User: The target is a conjugal transfer protein from Bacillota, and the binder is an 86-residue minibinder.

Target sequence: MKELRVCMESALPDKEVKKAWFTLPIDEVDVFEKLGVDVENDEYRIIETDVPFKTDIKENTSIWRLNDLFYTFLALPHFMQLDCELLLERLPSLDLLHAYHNAIHFYEGAISMIEVARRKMIEYNSVSEEAIHYMDLEKFAGYLEENGRFLKTEHGIYQLP

Starting binder: MLEELKKLWKEIKENLGSMTKEKLKEYIKEFAKFEEEYKSSGGKGKWSEEEIIVYLRIRRVLRALQSAKDPERFAVIVNYLVNHLN

Predicted complex (target, then binder):
Amino acid sequence: MKELRVCMESALPDKEVKKAWFTLPIDEVDVFEKLGVDVENDEYRIIETDVPFKTDIKENTSIWRLNDLFYTFLALPHFMQLDCELLLERLPSLDLLHAYHNAIHFYEGAISMIEVARRKMIEYNSVSEEAIHYMDLEKFAGYLEENGRFLKTEHGIYQLP
Amino acid sequence: MLEELKKLWKEIKENLGSMTKEKLKEYIKEFAKFEEEYKSSGGKGKWSEEEIIVYLRIRRVLRALQSAKDPERFAVIVNYLVNHLN
Repeated sequence: MKELRVCMESALPDKEVKKAWFTLPIDEVDVFEKLGVDVENDEYRIIETDVPFKTDIKENTSIWRLNDLFYTFLALPHFMQLDCELLLERLPSLDLLHAYHNAIHFYEGAISMIEVARRKMIEYNSVSEEAIHYMDLEKFAGYLEENGRFLKTEHGIYQLP
Repeated sequence: MLEELKKLWKEIKENLGSMTKEKLKEYIKEFAKFEEEYKSSGGKGKWSEEEIIVYLRIRRVLRALQSAKDPERFAVIVNYLVNHLN
């Protein structure tokens, strides 16, 4: 599991700016030791991020919100953690991705919509593997793409609600 | 002060894996006296660095668990803390 990190800088009046990287969830003790600030005094800002949900983070995002985002990320199925950045190109926030994650279907290992179409016919429409040979899967795949929301990743294809 | 903080910290760590919302409320209540003193002293000005560190360790755990919006999130946070707390 790759560490999720943010870079924070101190915002103390008339004092030298200190900067450091911190692993999520942010450890208040580590912030105090490295930057000399108490996070409850709002004496810091976020200047860089190394996380798959960077669009959910702003310069003034609180430590508490950062850690909440981290725990929301941990609550995702592992395959969605791996594809989180790509999923957030289609969904507006990490909170919404988590809220809808049970409504997202994942076709693990699928590399084309033809394969998605095949799996749908066999698994959900009860078409036998023998009968599949008589079907125009390319046409059905086209129908699915036109009438649904699909995201291709290196791990498979997601169907979004 | 330091020995009282260390005692509370040890108890929280020992009971973290079996933490409940009810037990959390008890720890928050016990922690409140330290919070009042920390705030009234101007924070870092009167406490030793060791006292501040133990205080912040406790605050971190309690705030994380308090932030849980539902039982599922509470369980996620407990599991994370059990496996990653030093």

Where do they meet?

Reply: The site has an acidic patch, including target E28, D38 and E40, and nonpolar surfaces around target V29, F32, W64 and Y71. Binder helices 3 and 4 make most of the contacts. All structures and outcomes here are computed, and no binder has been made or tested.

User: Call the best binder so far the parent sequence. What do the substitutions I77F and Y80W do to it?

Reply: In helix 4, I77 rests on target Y71, and Y80 on target P25, F70, Y71 and L74. The design comes out far behind in the prediction. Both new rings keep those partners, but contacts shift elsewhere, so their bulk may disturb the fit.

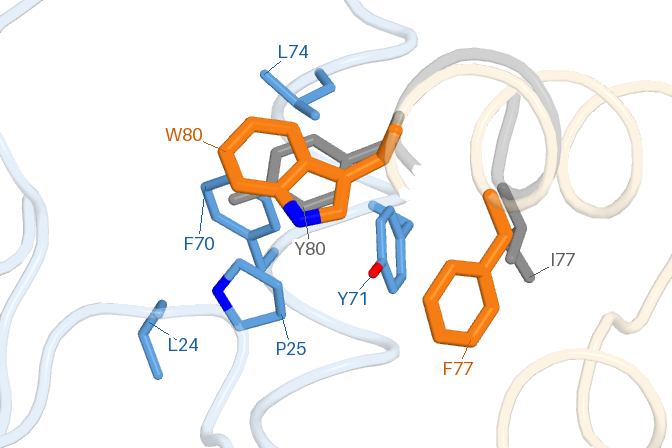
I77F and Y80W near target P25, F70 and Y71, with old side chains gray, new ones orange and target residues blue. Dashes in these pictures mark polar contacts in a single prediction; the discussion ignores those that don't recur across predictions.

User: What about R59M with Y80T?

Reply: R59, in helix 3, forms salt bridges with target E28, D38 and E40, while Y80 lies against the patch around target F70. The prediction puts this pair far behind, with no reliable binding position. It probably removes charge pairing and aromatic packing together.

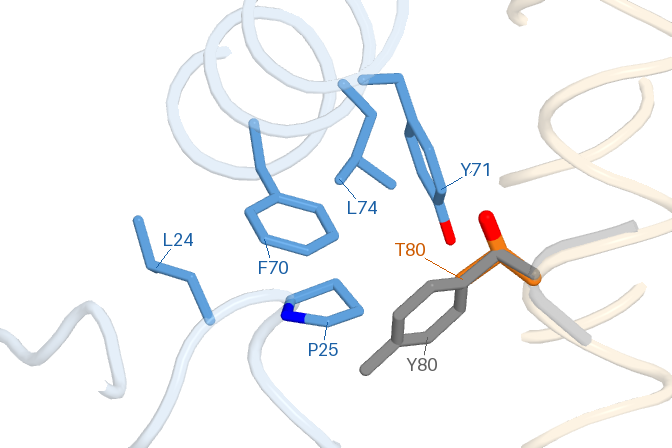
Y80T, overlaid on the parent's pose, near target P25, F70 and Y71.

User: And K69P with I77V?

Reply: Loop residue K69 pairs with target D68, though close to the like-charged target R65, and I77 contacts target Y71. This design comes out far behind. Valine keeps its partner, but proline makes no lasting contact and may strain the loop.

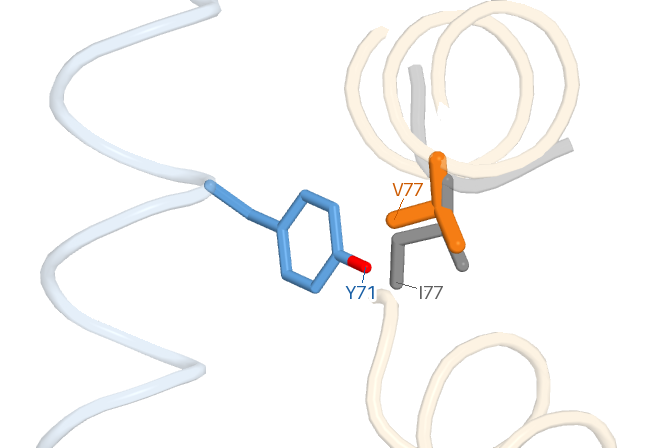
I77V beside target Y71.

User: How do R73L and I77M fare?

Reply: R73, in helix 4, has polar bonds to target D68 and T72 and, like I77, leans on target Y71. They fall far behind in the prediction. Methionine retains its contact, while leucine only grazes the target, perhaps giving up polar bonds without adding useful packing.

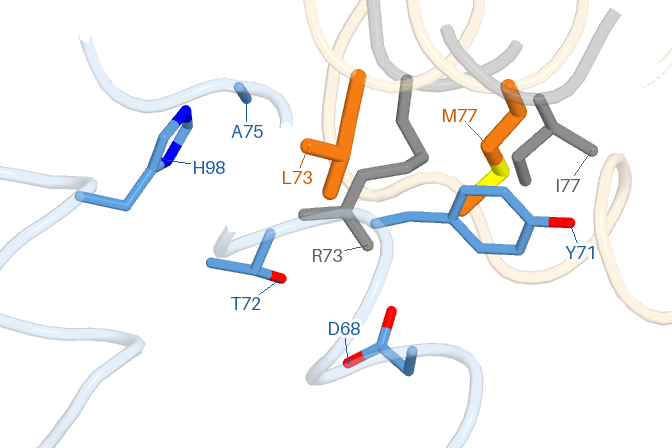
R73L and I77M near target D68, Y71 and T72.

User: What happens with R59N and Y80V?

Reply: R59 bridges to the acidic patch, and Y80 covers target P25 and its neighbors. The result is far behind, and the binder cannot be placed with confidence. The shorter side chains likely fail to span either contact.

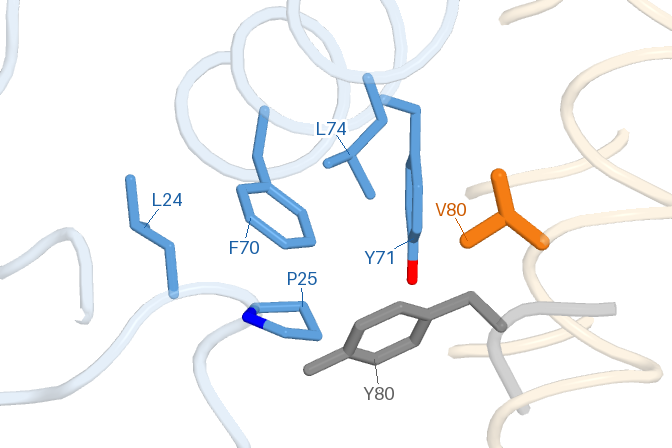
Y80V near target P25, F70 and Y71.

User: And I52K with R60K?

Reply: In helix 3, I52 rests on target F32, while R60 touches target D27 and has a backbone hydrogen bond with target E28. This comes out far behind. K60 gains a salt bridge to target D27, but K52 scarcely reaches target F32, and binder L56 loses that ring. Lysine probably suits this nonpolar spot poorly.

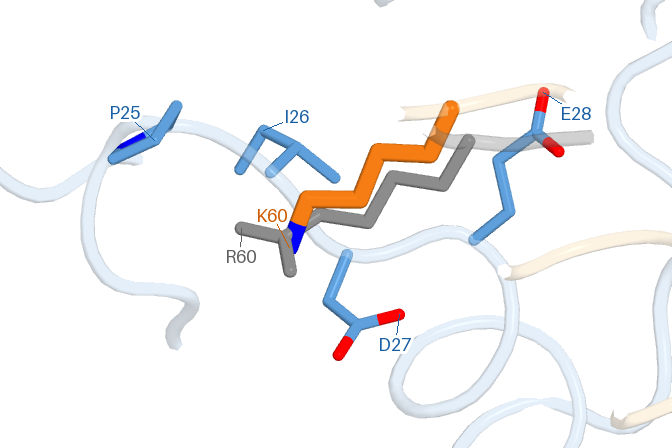
R60K near target D27 and E28.

User: What about K44F, I52L and I77V?

Reply: Loop residue K44 brushes target G36, while I52 and I77 meet target F32 and Y71, respectively. The design lands behind the parent sequence. F44 packs against target F32, V37 and D38, and the other two keep their partners. Binder K69 loses its salt bridge, which may contribute.

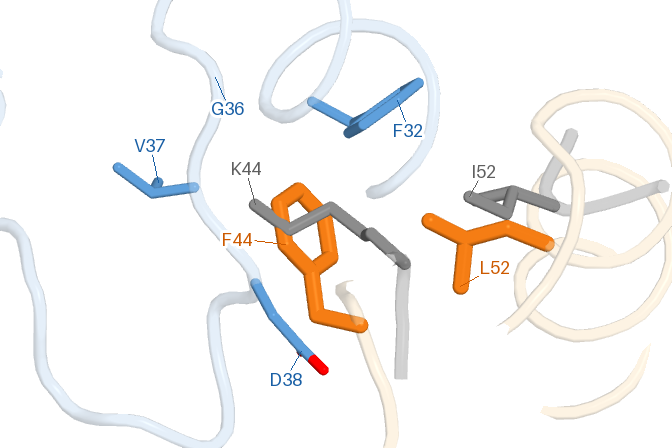
K44F and I52L near target F32, V37 and D38.

User: And I77V with N79Q?

Reply: I77 touches target Y71, whereas N79, also in helix 4, has no stable partner. The prediction places this behind. The contacts are unchanged and do not explain why.

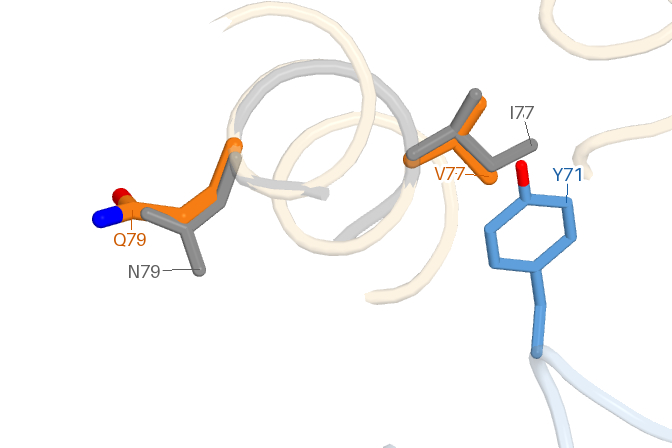
I77V and N79Q with target Y71.

User: How about K44F with R73I?

Reply: K44 skims target G36, and R73 engages target D68, Y71 and T72. This design comes out ahead in the prediction and becomes the parent sequence. F44 lies against target D38, and I73 against target Y71 and H98. Isoleucine may fit those rings better than leucine does, though neither substitution is assessed alone.

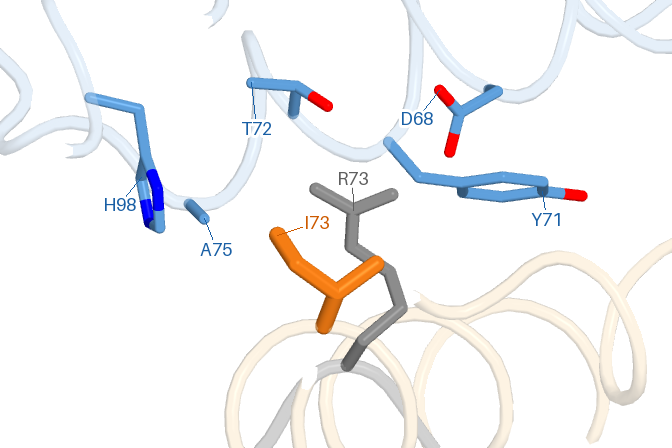
R73I near target D68, Y71 and H98.

User: What do Y38T and I73V do?

Reply: Binder Y38, in helix 2, packs against and hydrogen-bonds to target D38, and I73 meets target Y71 and H98. The pair comes out far behind. Threonine loses steady contact, valine hardly reaches, and binder F44, I52 and L56 also lose packing. The larger residues may help seat the whole interface.

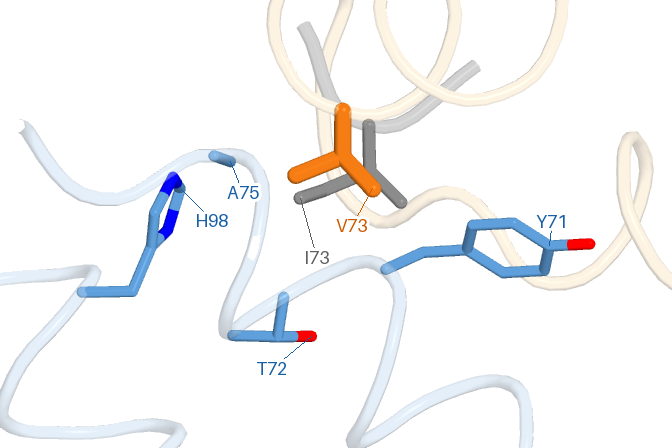
I73V near target Y71, A75 and H98.

User: And G45K with S67G?

Reply: G45, in a loop, has no consistent contact, and S67, in helix 3, just brushes target D68. The prediction puts this ahead, and both substitutions carry forward. Neither adds a contact, and binder K69 and I73 lose some, so the contacts leave the gain unexplained.

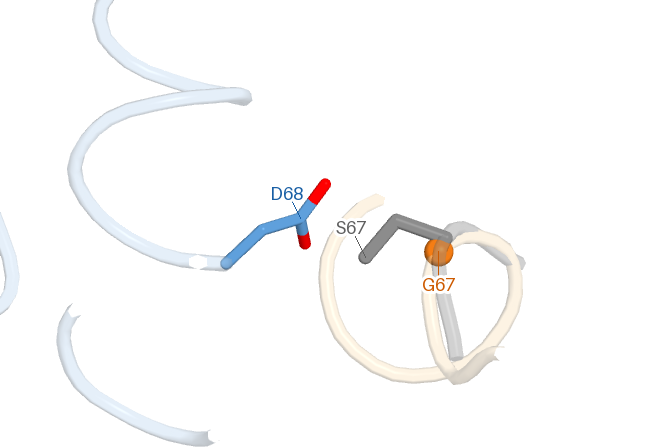
S67G beside target D68.

User: What about L56W with R59N?

Reply: L56, in helix 3, nestles against target E28, V29 and F32, while R59 pairs with the acidic patch. This design falls far behind, without a dependable binding position. Tryptophan may crowd the site, and asparagine cannot supply the positive charge.

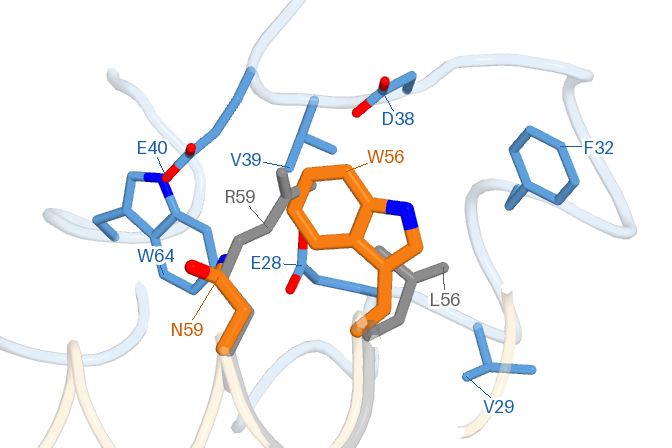
L56W and R59N, overlaid on the parent's pose, near target E28, F32 and E40.

User: How do R60V, E72Q and L81F fare?

Reply: R60 now only skims the target around E28 and W64. In helix 4, E72 hydrogen-bonds to target H98, and L81 grazes target Y71. Together they come out ahead, giving a new parent sequence. V60 packs against target E28 and W64, and Q72 keeps its hydrogen bond while adding one to the backbone of target A75. Either could explain the gain; F81 still makes little contact.

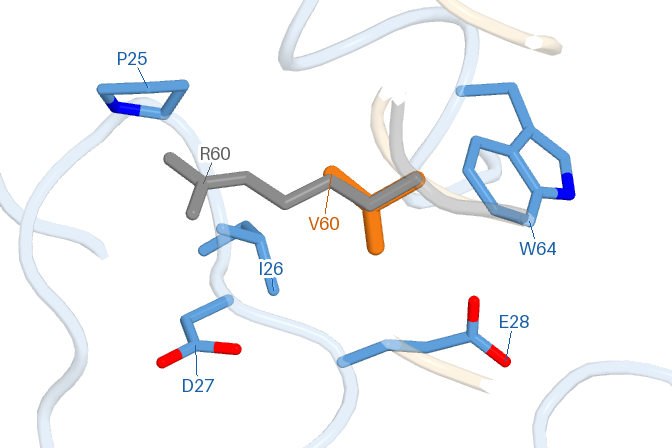
R60V near target E28 and W64.

User: And V60R, A64F and Q72K?

Reply: V60 meets target E28 and W64, A64 in helix 3 touches target Y71, and Q72 bonds to target A75 and H98. In the prediction this is far behind. R60 gains a salt bridge to target D27, and F64 reaches target W64, N67 and Y71, but K72 loses the hydrogen bonds. That loss, or crowding by phenylalanine, may outweigh the additions.

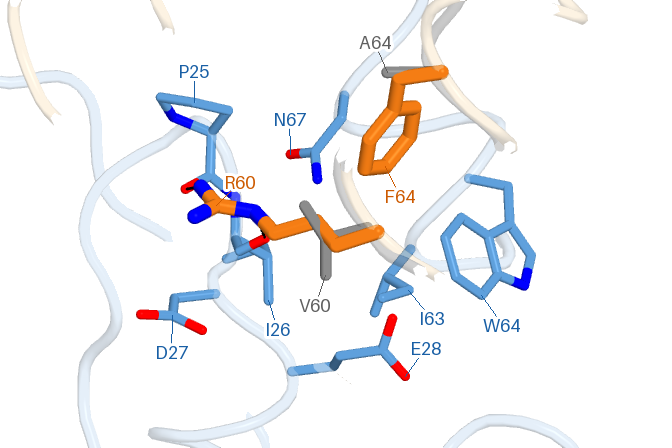
V60R and A64F near target D27, W64 and N67.

User: What happens with I53P, L56K and R59F?

Reply: I53 and L56 rest on target V29, and R59 pairs with target E28 and D38. The design comes out far behind, with its placement uncertain. Proline likely disrupts helix 3, while the other changes put charge on a nonpolar surface and a ring among acids.

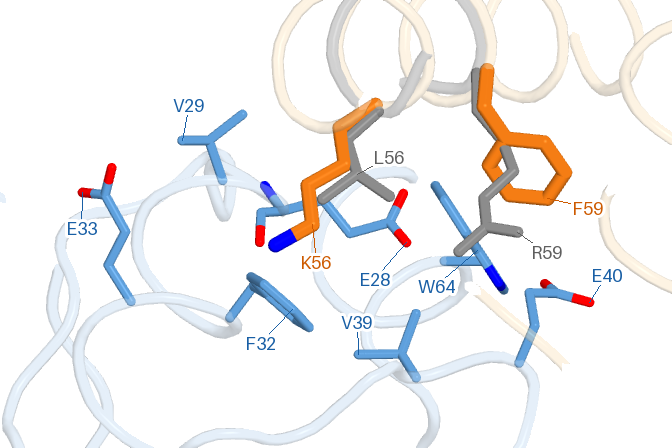
L56K and R59F, overlaid on the parent's pose, near target V29, F32 and E40.

User: What about F44K, Q72S and I73R?

Reply: F44 contacts target D38, Q72 bonds to target A75 and H98, and I73 meets target Y71, T72 and H98. The prediction leaves this far behind. K44 keeps its contact and pairs with target E43, but S72 has no steady partner and R73 packs only against target T72. The losses in helix 4 probably dominate.

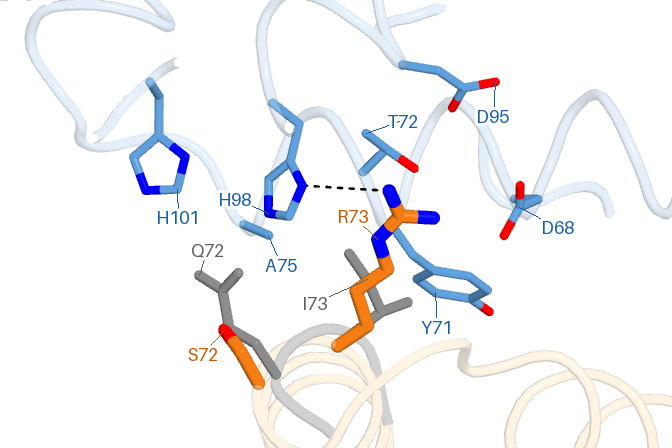
I73R and Q72S near target Y71, T72 and H98.

User: And R63H with D70E?

Reply: R63, in helix 3, forms a salt bridge with target E40 and leans on target W64, while loop residue D70 grazes target H98. This comes out behind. Histidine keeps the packing but loses the bridge, the likely cost, since E70 remains marginal.

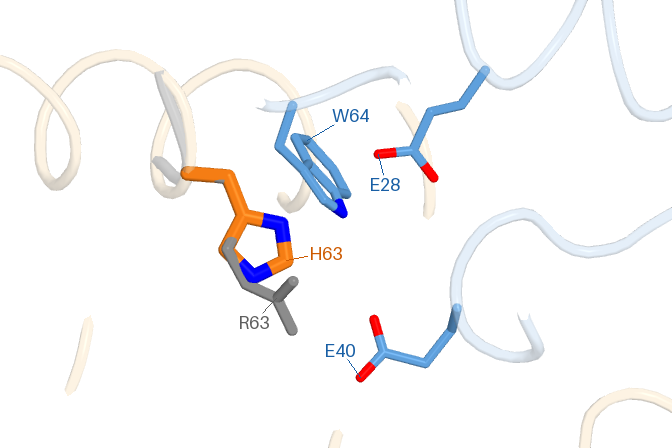
R63H near target E40 and W64.

User: Which design is best overall?

Reply: The one carrying K44F, G45K, R60V, S67G, E72Q, R73I and L81F. It comes out far ahead of the start, with a confidently predicted interface.

Final binder: MLEELKKLWKEIKENLGSMTKEKLKEYIKEFAKFEEEYKSSGGFKKWSEEEIIVYLRIRVVLRALQGAKDPQIFAVIVNYFVNHLN

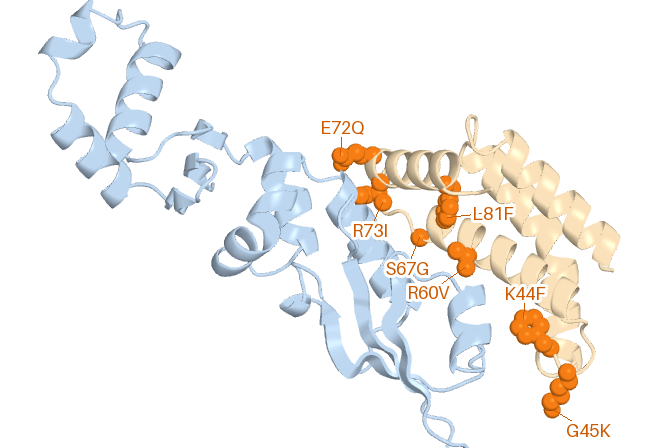
The final complex, with the target pale blue, the binder pale orange and side chains that differ from the start as orange spheres.

User: What does this target want from a binder?

Reply: The predictions favor long, positive side chains at binder R59 and R63, facing the acidic patch, with aromatic Y38 and F44 against target D38. They favor aliphatic residues at binder I52, I53 and L56 over target V29 and F32, and compact V60 beside target W64. In helix 4, I73, I77 and Y80 gather around target Y71, while neutral Q72 supplies hydrogen bonds.

They disfavor replacing binder R59, shrinking Y38, I77 or Y80, adding bulky rings at 56, 64 or 77, and introducing lysine at 52 or 56 or proline at 53 or 69. Every design combines substitutions, so these preferences at single positions remain inferences.